# Substitutions in an antibody Fv against a DUF6898 protein

The target is a DUF6898 domain-containing protein from Caenispirillum, and the sequence shown may be just one domain of it.

Target: MAARQPGDVLFEITYQGNVARCSAIDVATNTEVSIVAPATYSRFTLQQNALRKLNRALEAKGQGGR

Starting Fv: VH: QVQLQESGPGLVKPSETLSLTCTVSGGSISSSKYRWGWIRQPPGKGLEWIGSINYIGNTNYNPSLKSRVTISVDTSKNQFSLKMNSMTAADTAVYYCARQDRIRDKDTGNVVGFYFAYWGQGTLVTVSS VL: QSALTQPPSVSGAPGQRVAISCTGSSANIGADKPFHWYQQLPRTAPKLLIYGNSHRPSGVPDRFSGSQSGTSASLVITGLQPEDEADYFCQSYDTSLRANVFGTGTKVTVL

Modelled complex:
């Protein structure tokens, strides 16, 4: 399992009314996940939640690839 | 039409910090669609990506330069900036700012790549005593 | 060693066809690693010429075309014009270097 370096993950946030969508993108594997949360969440919280979801997806991909 | 313009000193002494600013006009830096990048080109040589940032402040850097680079964004001024510490003669180059657009895979919808759609005219930075 | 290698120069007479190769590896060229091309006229900034392997932005003539196969990409210029004399760079993302990388550059000379 290759170690991920800081800056390997990109974040995008879009707002629509009271809702925020935060995407986390692992550029090396082209893996992208999104979370949806209240627009009142801080950018930090949105990114951390999206990152946790991304890490789960990357772990499943690595385990499934064997 | 989006235009980008680099500004900053053209001469930097060895070991000092380069500070450049890119001013975006004809469009908004606050768009969620784009990232904003810095690329450099030593005279007569090829292009090197330094790093990119988006309007929420999310950065990614060339790992070969990351230890001495900071990119920041000021959405109220429609600007983003580059700081590069510990400059040496090897850092003499034309520095460009550029709008970085994404490309998505048709089937998955995932981002699969980035390209640099619009470039500033560039600014020469010479590192010399 | 550069991640993306291009011939240093190619030349052709007006009206001829030239091709510019960009050779990489599985880390930077492949099915899910789109390729892009830039034209840099003398003493100017680079300009986007081709993105996503083969798409031309508005304003780029159809005599410019791009393709990708295996770990190589190609830019073809047909009907070569004097104004095509420039440096050409390919670009992609390299998963080993974790960076956007540009090719070594090719100078096109119009004879």
């Amino acid at each position: 399992m290759a170690a991920r370096q800081p800056g390997d993950v990109l974040f995008e946030i879009t707002y629509q009314g009271n809702v925020a969508r935060c995407s986390a993108i692992d550029v090396a594997t082209n893996t992208e996940v999104s979370i949806v949360a209240p627009a009142t969440y801080s950018r930090f919280t949105l990114q951390q939640n999206a990152l946790r979801k991304l890490n789960r997806a990357l772990e499943a991909k690595g385990q499934g690839g064997r | 039409q989006v235009q980008l313009q680099e500004s900053g000193p053209g001469l930097v002494k060895p070991s000092e910090t380069l500070s450049l600013t890119c001013t975006v006009s004809g469009g908004s830096i606050s768009s969620s669609k784009y990232r904003w990048g810095w690329i450099r080109q030593p005279p007569g040589k090829g292009l090197e990506w330094i790093g990119s940032i988006n309007y929420i402040g999310n950065t990614n850097y060339n790992p070969s330069l990351k230890s001495r680079v900071t990119i920041s964004v000021d959405t109220s001024k429609n600007q983003f900036s580059l700081k590069m510490n510990s400059m040496t003669a090897a850092d003499t180059a034309v520095y460009y700012c550029a709008r970085q657009d994404r490309i998505r895979d048709k089937d998955t919808g995932n981002v699969v790549g980035f390209y640099f759609a619009y470039w500033g005219q560039g600014t020469l930075v010479t590192v010399s005593s | 060693q550069s991640a993306l290698t291009q011939p240093p120069s190619v030349s052709g007479a007006p009206g001829q066809r030239v091709a510019i190769s960009c050779t990489g590896s599985s880390a930077n060229i492949g099915a899910d690693k789109p390729f892009h091309w830039y034209q840099q006229l003398p003493r100017t900034a680079p300009k986007l010429l081709i993105y996503g392997n083969s798409h031309r932005p508005s304003g780029v003539p159809d005599r410019f075309s791009g393709s990708q196969s295996g770990t190589s990409a190609s830019l073809v210029i047909t009907g070569l014009q004097p104004e095509d004399e420039a440096d050409y760079f390919c670009q992609s993302y390299d998963t080993s270097l974790r960076a956007n990388v540009f090719g070594t550059g090719t100078k096109v000379t119009v004879l």

The site centres on a strand carrying L10, F11, E12 and I13. Around it lie an N-terminal loop with D8, a stretch from I25 to E32, and the helical residue R43. Binder residues take the prefix H: or L: for the heavy or light chain, target residues take none, and numbering is sequential along each chain.

All structures and binding effects here are computed, not observed. Each candidate is made from the working design, the best so far, and compared with it.

## H:N58S/H:N60D

In this model, H:N58S/H:N60D appears to leave the binder far worse at binding. In CDR-H2, H:N58 packs against L10 and F11 and hydrogen-bonds to the F11 backbone, while H:N60 rests on G7 and L10. The candidate has no reliable pose. Serine may be too short, or aspartate's charge unwelcome beside leucine, but the two effects cannot be separated. Both asparagines stay.

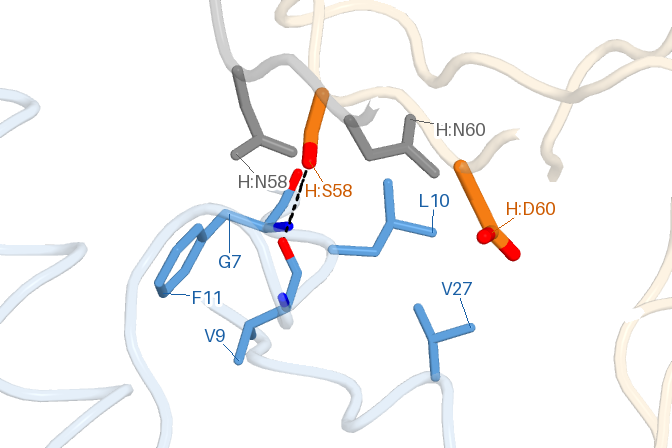
H:N58S/H:N60D near G7, L10 and F11, with old side chains gray, new ones orange and target residues blue. Each close-up shows one of several predicted models, with close polar atoms joined by dashes; the text goes by what most predictions agree on, which may be fewer bonds.

## H:N110D

Against the working design, H:N110D ranks far lower for predicted binding. H:N110, in CDR-H3, hydrogen-bonds to the N30 backbone and lies against E32; the aspartate version cannot be placed with confidence. Aspartate keeps the shape but trades a hydrogen-bond donor for a negative charge, which E32 plausibly repels. It is dropped.

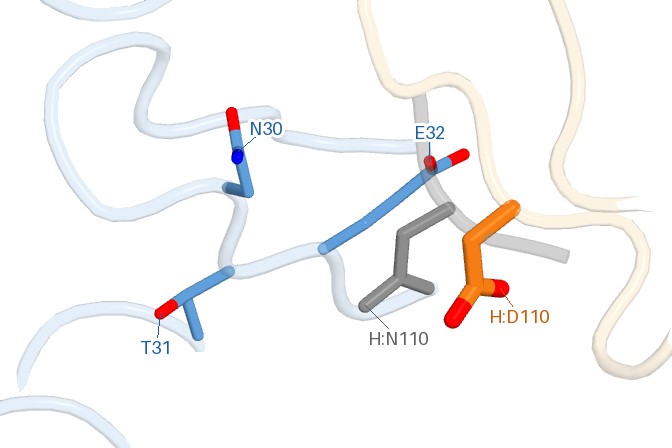
H:N110D laid onto the earlier pose, with N30, T31 and E32.

## H:T59N

With H:T59N, predicted binding stays about the same. Threonine and asparagine alike only graze G7 from CDR-H2, so this polar exchange has little to act on. A new contact between H:F114 and V27 brings no evident benefit, and threonine remains.

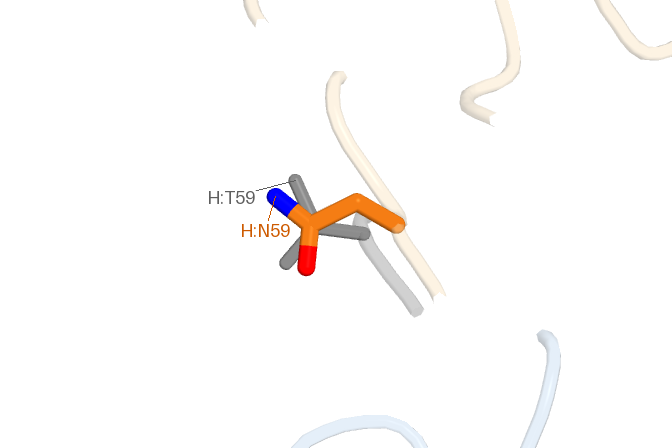
H:T59N, with no target residue close enough to draw.

## H:V112I

The likely reading of H:V112I is a gain in predicted affinity. This CDR-H3 position packs against N30 both before and after. Isoleucine keeps valine's branching and adds one carbon, which may fill the space a little better. The candidate becomes the working design.

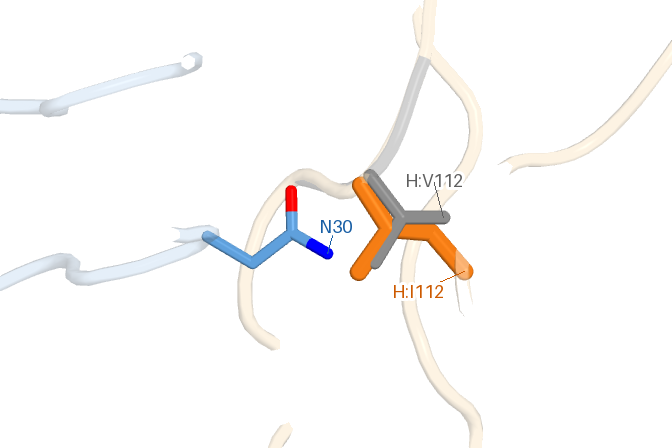
H:V112I beside N30.

## H:Y55G/H:R104K

H:Y55G/H:R104K appears to make the modelled binding much worse. H:Y55, in CDR-H2, hydrogen-bonds to the I13 backbone, and H:R104, in CDR-H3, forms salt bridges with E12 and E32. No dependable pose emerges. Glycine removes a side chain and lysine reshapes a charged one, and this candidate alone cannot say which matters. The pair is discarded.

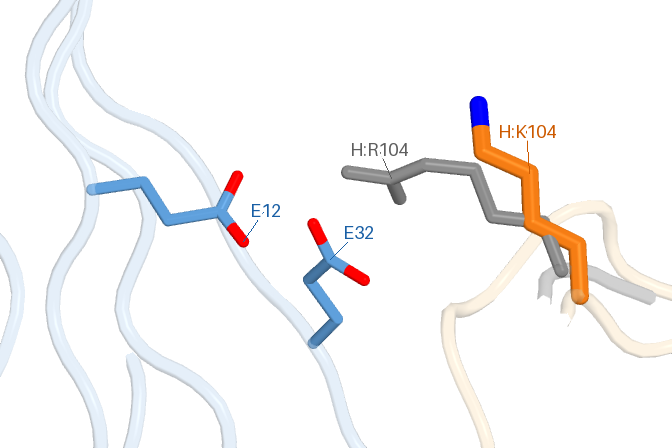
H:R104K laid onto the earlier pose, with E12 and E32.

## H:R104K

Compared with the working design, H:R104K alone ranks far lower for predicted binding. The arginine's pose, bridging E12 and E32, gives way to no clear pose, so this substitution could account for the previous result. Lysine retains the charge, which suggests that arginine's reach and broad, hydrogen-bonding guanidinium group are what suit these glutamates. Arginine stays.

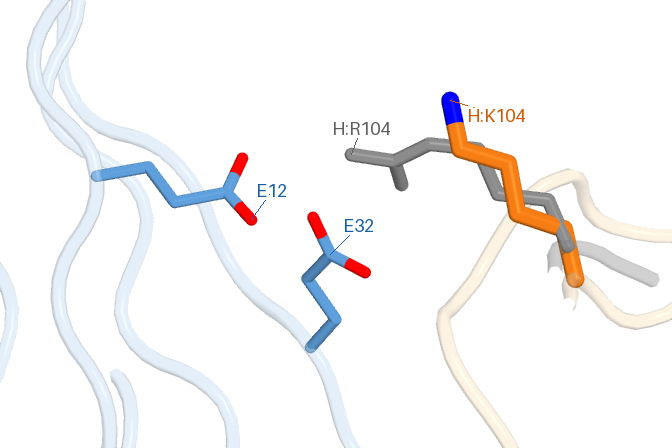
H:R104K on its own, overlaid on the earlier pose near E12 and E32.

## H:I103S

For H:I103S, computed binding deteriorates sharply. H:I103 makes no persistent contact with the target, yet serine leaves the complex without a reliable pose. Contacts do not explain this. Lying between H:R102 and H:R104, the residue might influence how CDR-H3 presents them. The candidate is set aside.

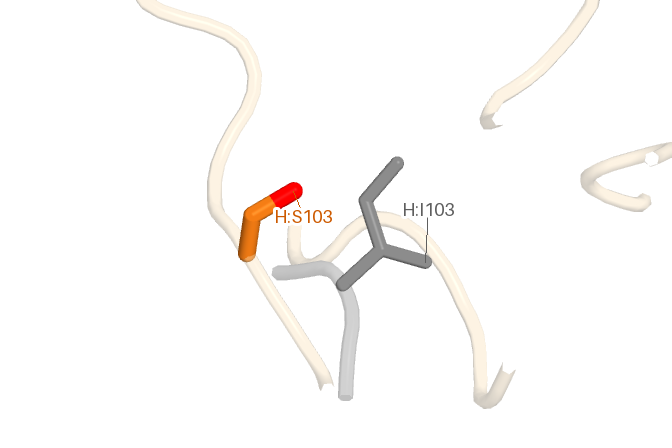
H:I103S laid onto the earlier pose, with no target residue close enough to draw.

## H:Y55F/H:G109A

H:Y55F/H:G109A probably brings a large loss in predicted affinity. Phenylalanine lacks the hydroxyl of H:Y55, which hydrogen-bonds to the I13 backbone. Alanine adds a methyl group and restricts the CDR-H3 backbone where H:G109 brushes E32. The pose becomes uncertain, and either substitution could be responsible. Neither is kept.

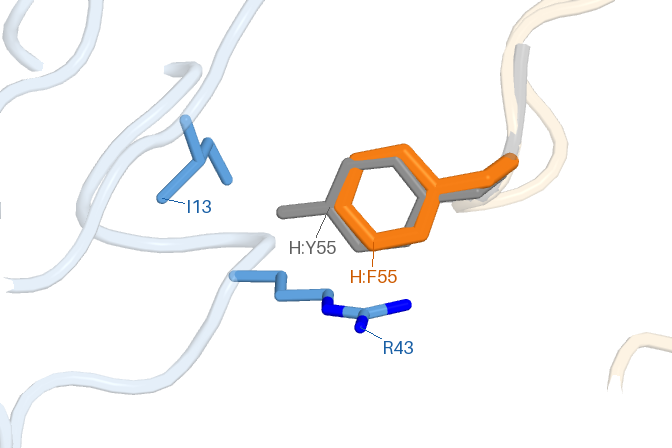
H:Y55F laid onto the earlier pose, with I13 and R43.

## H:R35W

In the model, H:R35W leaves the binder far worse at binding. H:R35, in CDR-H1, packs against L10, and the tryptophan version finds no convincing pose. A leucine neighbour might seem to invite a hydrophobic ring, but rigid tryptophan may not fit where flexible arginine does. Arginine is retained.

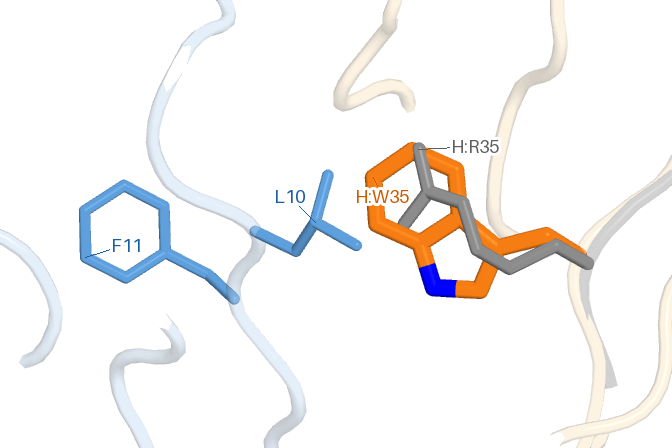
H:R35W laid onto the earlier pose, with L10 and F11.

## H:Y55G/H:I103S

Benchmarked against the working design, H:Y55G/H:I103S ranks higher for predicted binding. Neither new residue contacts the target steadily, and the tyrosine's bond to I13 disappears. However, H:S32 in CDR-H1 now hydrogen-bonds to the I13 backbone, and both it and H:I56 pack against E12. Meanwhile H:R104 loses its bridge to E12, and H:N110 lets go of N30 and E32.

Removing the ring may let neighbouring residues settle against the strand. Yet H:I103S alone is predicted to do badly, and H:Y55G is never tried alone, so the gain belongs to the pair. Both join the working design.

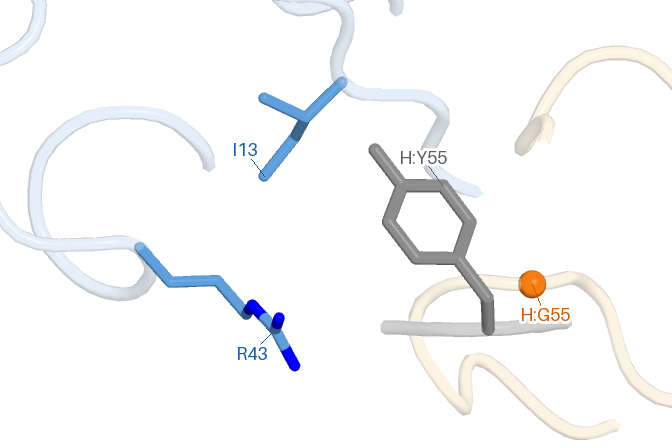
H:Y55G near I13 and R43.

## L:P34L/L:R98S

With L:P34L/L:R98S, predicted binding falls steeply. L:P34, in CDR-L1, lies against N30, while L:R98, in CDR-L3, packs on Q5 and forms a salt bridge with D8. The candidate has no trustworthy pose. Serine cannot supply that charge pairing, and leucine gives up proline's backbone constraint, so either may contribute. Both are rejected.

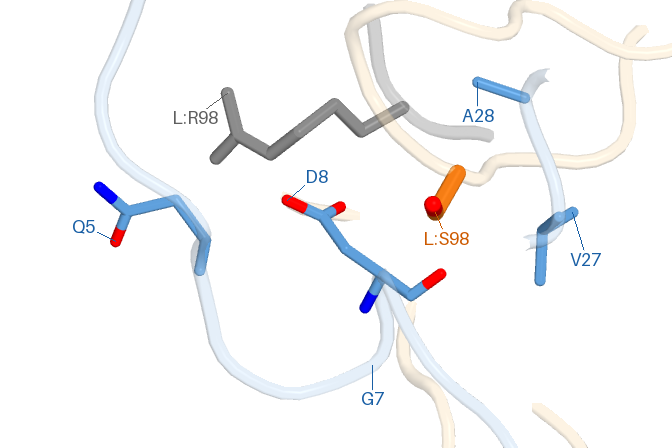
L:R98S laid onto the earlier pose, with Q5, D8 and nearby residues.

## H:R102I

The prediction for H:R102I is a large loss in affinity. In the working design, this CDR-H3 arginine bridges E12 and E32 and packs against I25. Isoleucine instead touches L10, and the pose shifts. H:R104 regains E12 and new contacts form with P6 and V27, but H:N54 loses its bond to the F11 backbone, and H:S32 and H:I56 no longer pack on E12. Hydrophobic contact seems a poor replacement for a charge serving two glutamates. Arginine stays.

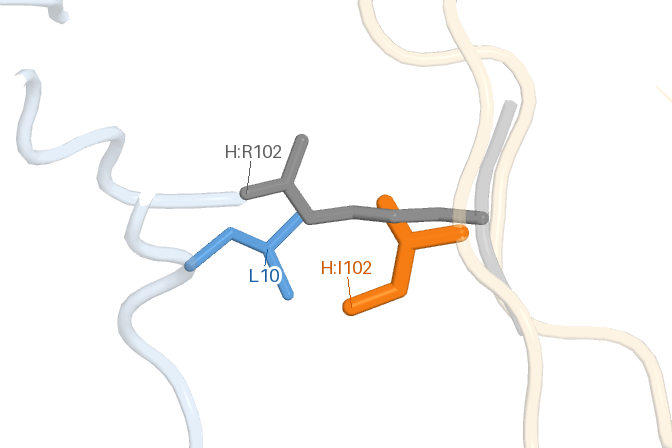
H:R102I near L10, with the old binder laid onto the new pose.

## L:R98K

In this model, L:R98K appears to weaken binding greatly. Lysine hydrogen-bonds to the P6 backbone but keeps neither arginine's packing on Q5 nor its salt bridge with D8. As at H:R104, positive charge alone seems insufficient. This substitution could also mean that the earlier light-chain pair suffers from losing arginine, and it is not kept.

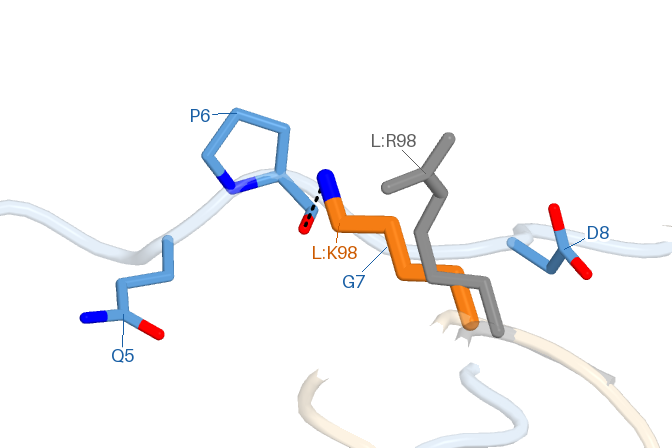
L:R98K with Q5, P6, G7 and D8.

## H:S32K

Relative to the working design, H:S32K ranks far lower for predicted binding. The serine packs against E12 and hydrogen-bonds to the I13 backbone; with lysine, no pose is well supported. Although lysine could in principle pair with E12, it is probably too long for this close approach to the strand. Serine remains.

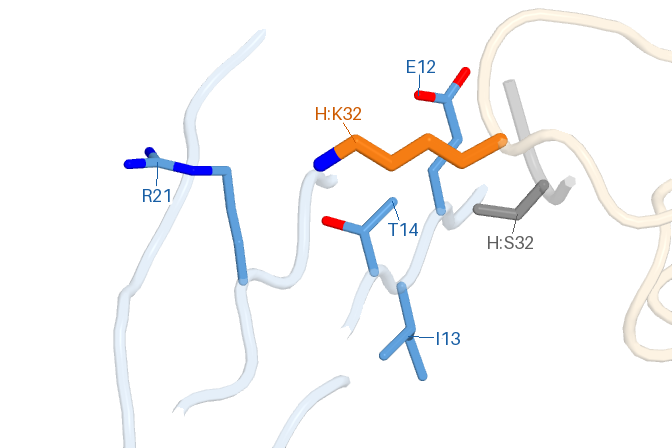
H:S32K laid onto the earlier pose, with E12, I13, T14 and R21.

## H:T59I

For H:T59I, predicted binding improves. Like threonine, isoleucine only skims G7, while elsewhere L:R98 gains a hydrogen bond to the A3 backbone. The local contacts do not explain the gain. Since asparagine makes little difference here, a larger, branched hydrophobic side chain may help by steadying CDR-H2. The substitution is adopted.

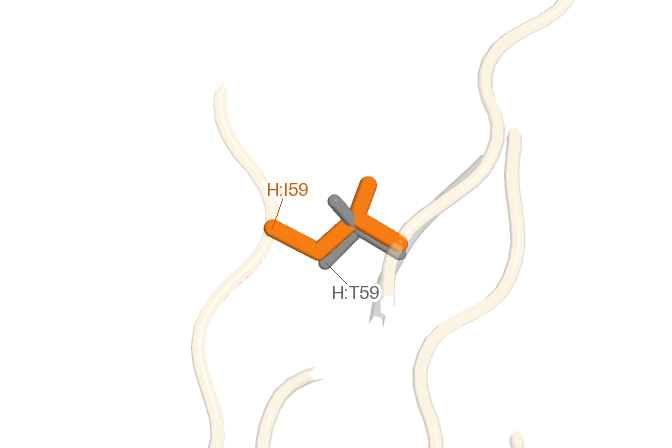
H:T59I, with no target residue near enough to be shown.

## The resulting design

The best design carries H:Y55G/H:T59I/H:I103S/H:V112I. Its predicted binding is far better than that of the start, and its interface is modelled with moderate confidence.

Final Fv: VH: QVQLQESGPGLVKPSETLSLTCTVSGGSISSSKYRWGWIRQPPGKGLEWIGSINGIGNINYNPSLKSRVTISVDTSKNQFSLKMNSMTAADTAVYYCARQDRSRDKDTGNVIGFYFAYWGQGTLVTVSS VL: QSALTQPPSVSGAPGQRVAISCTGSSANIGADKPFHWYQQLPRTAPKLLIYGNSHRPSGVPDRFSGSQSGTSASLVITGLQPEDEADYFCQSYDTSLRANVFGTGTKVTVL

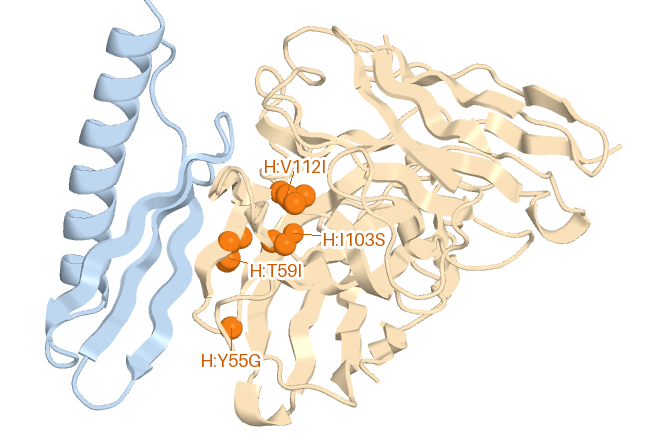
The final complex, with the target pale blue, the binder pale orange and substituted side chains as orange spheres.

## What this target wants from a binder

The predictions favor arginines facing the acidic residues: H:R102 at E12 and E32, H:R104 at E32, and L:R98 at D8. Along the strand, they favor compact polar side chains that bond to the backbone, with H:S32 at I13 and H:N54 and H:N58 at F11. L10 is covered by H:R35, H:N58, H:N60 and H:F114, while L:Y93 and L:T95 cover V27 and A28. Several of these positions are never varied alone, so their preferences are inferred from contacts.

Isoleucine is favored at H:59 and H:112, although neither is a main contact in the final model. Glycine at H:55 and serine at H:103 are supported only as a pair.

The predictions argue against lysine in place of H:R104 or L:R98, isoleucine in place of H:R102, a long side chain at H:32, a bulky ring at H:35, and an acidic residue at H:110 near E32.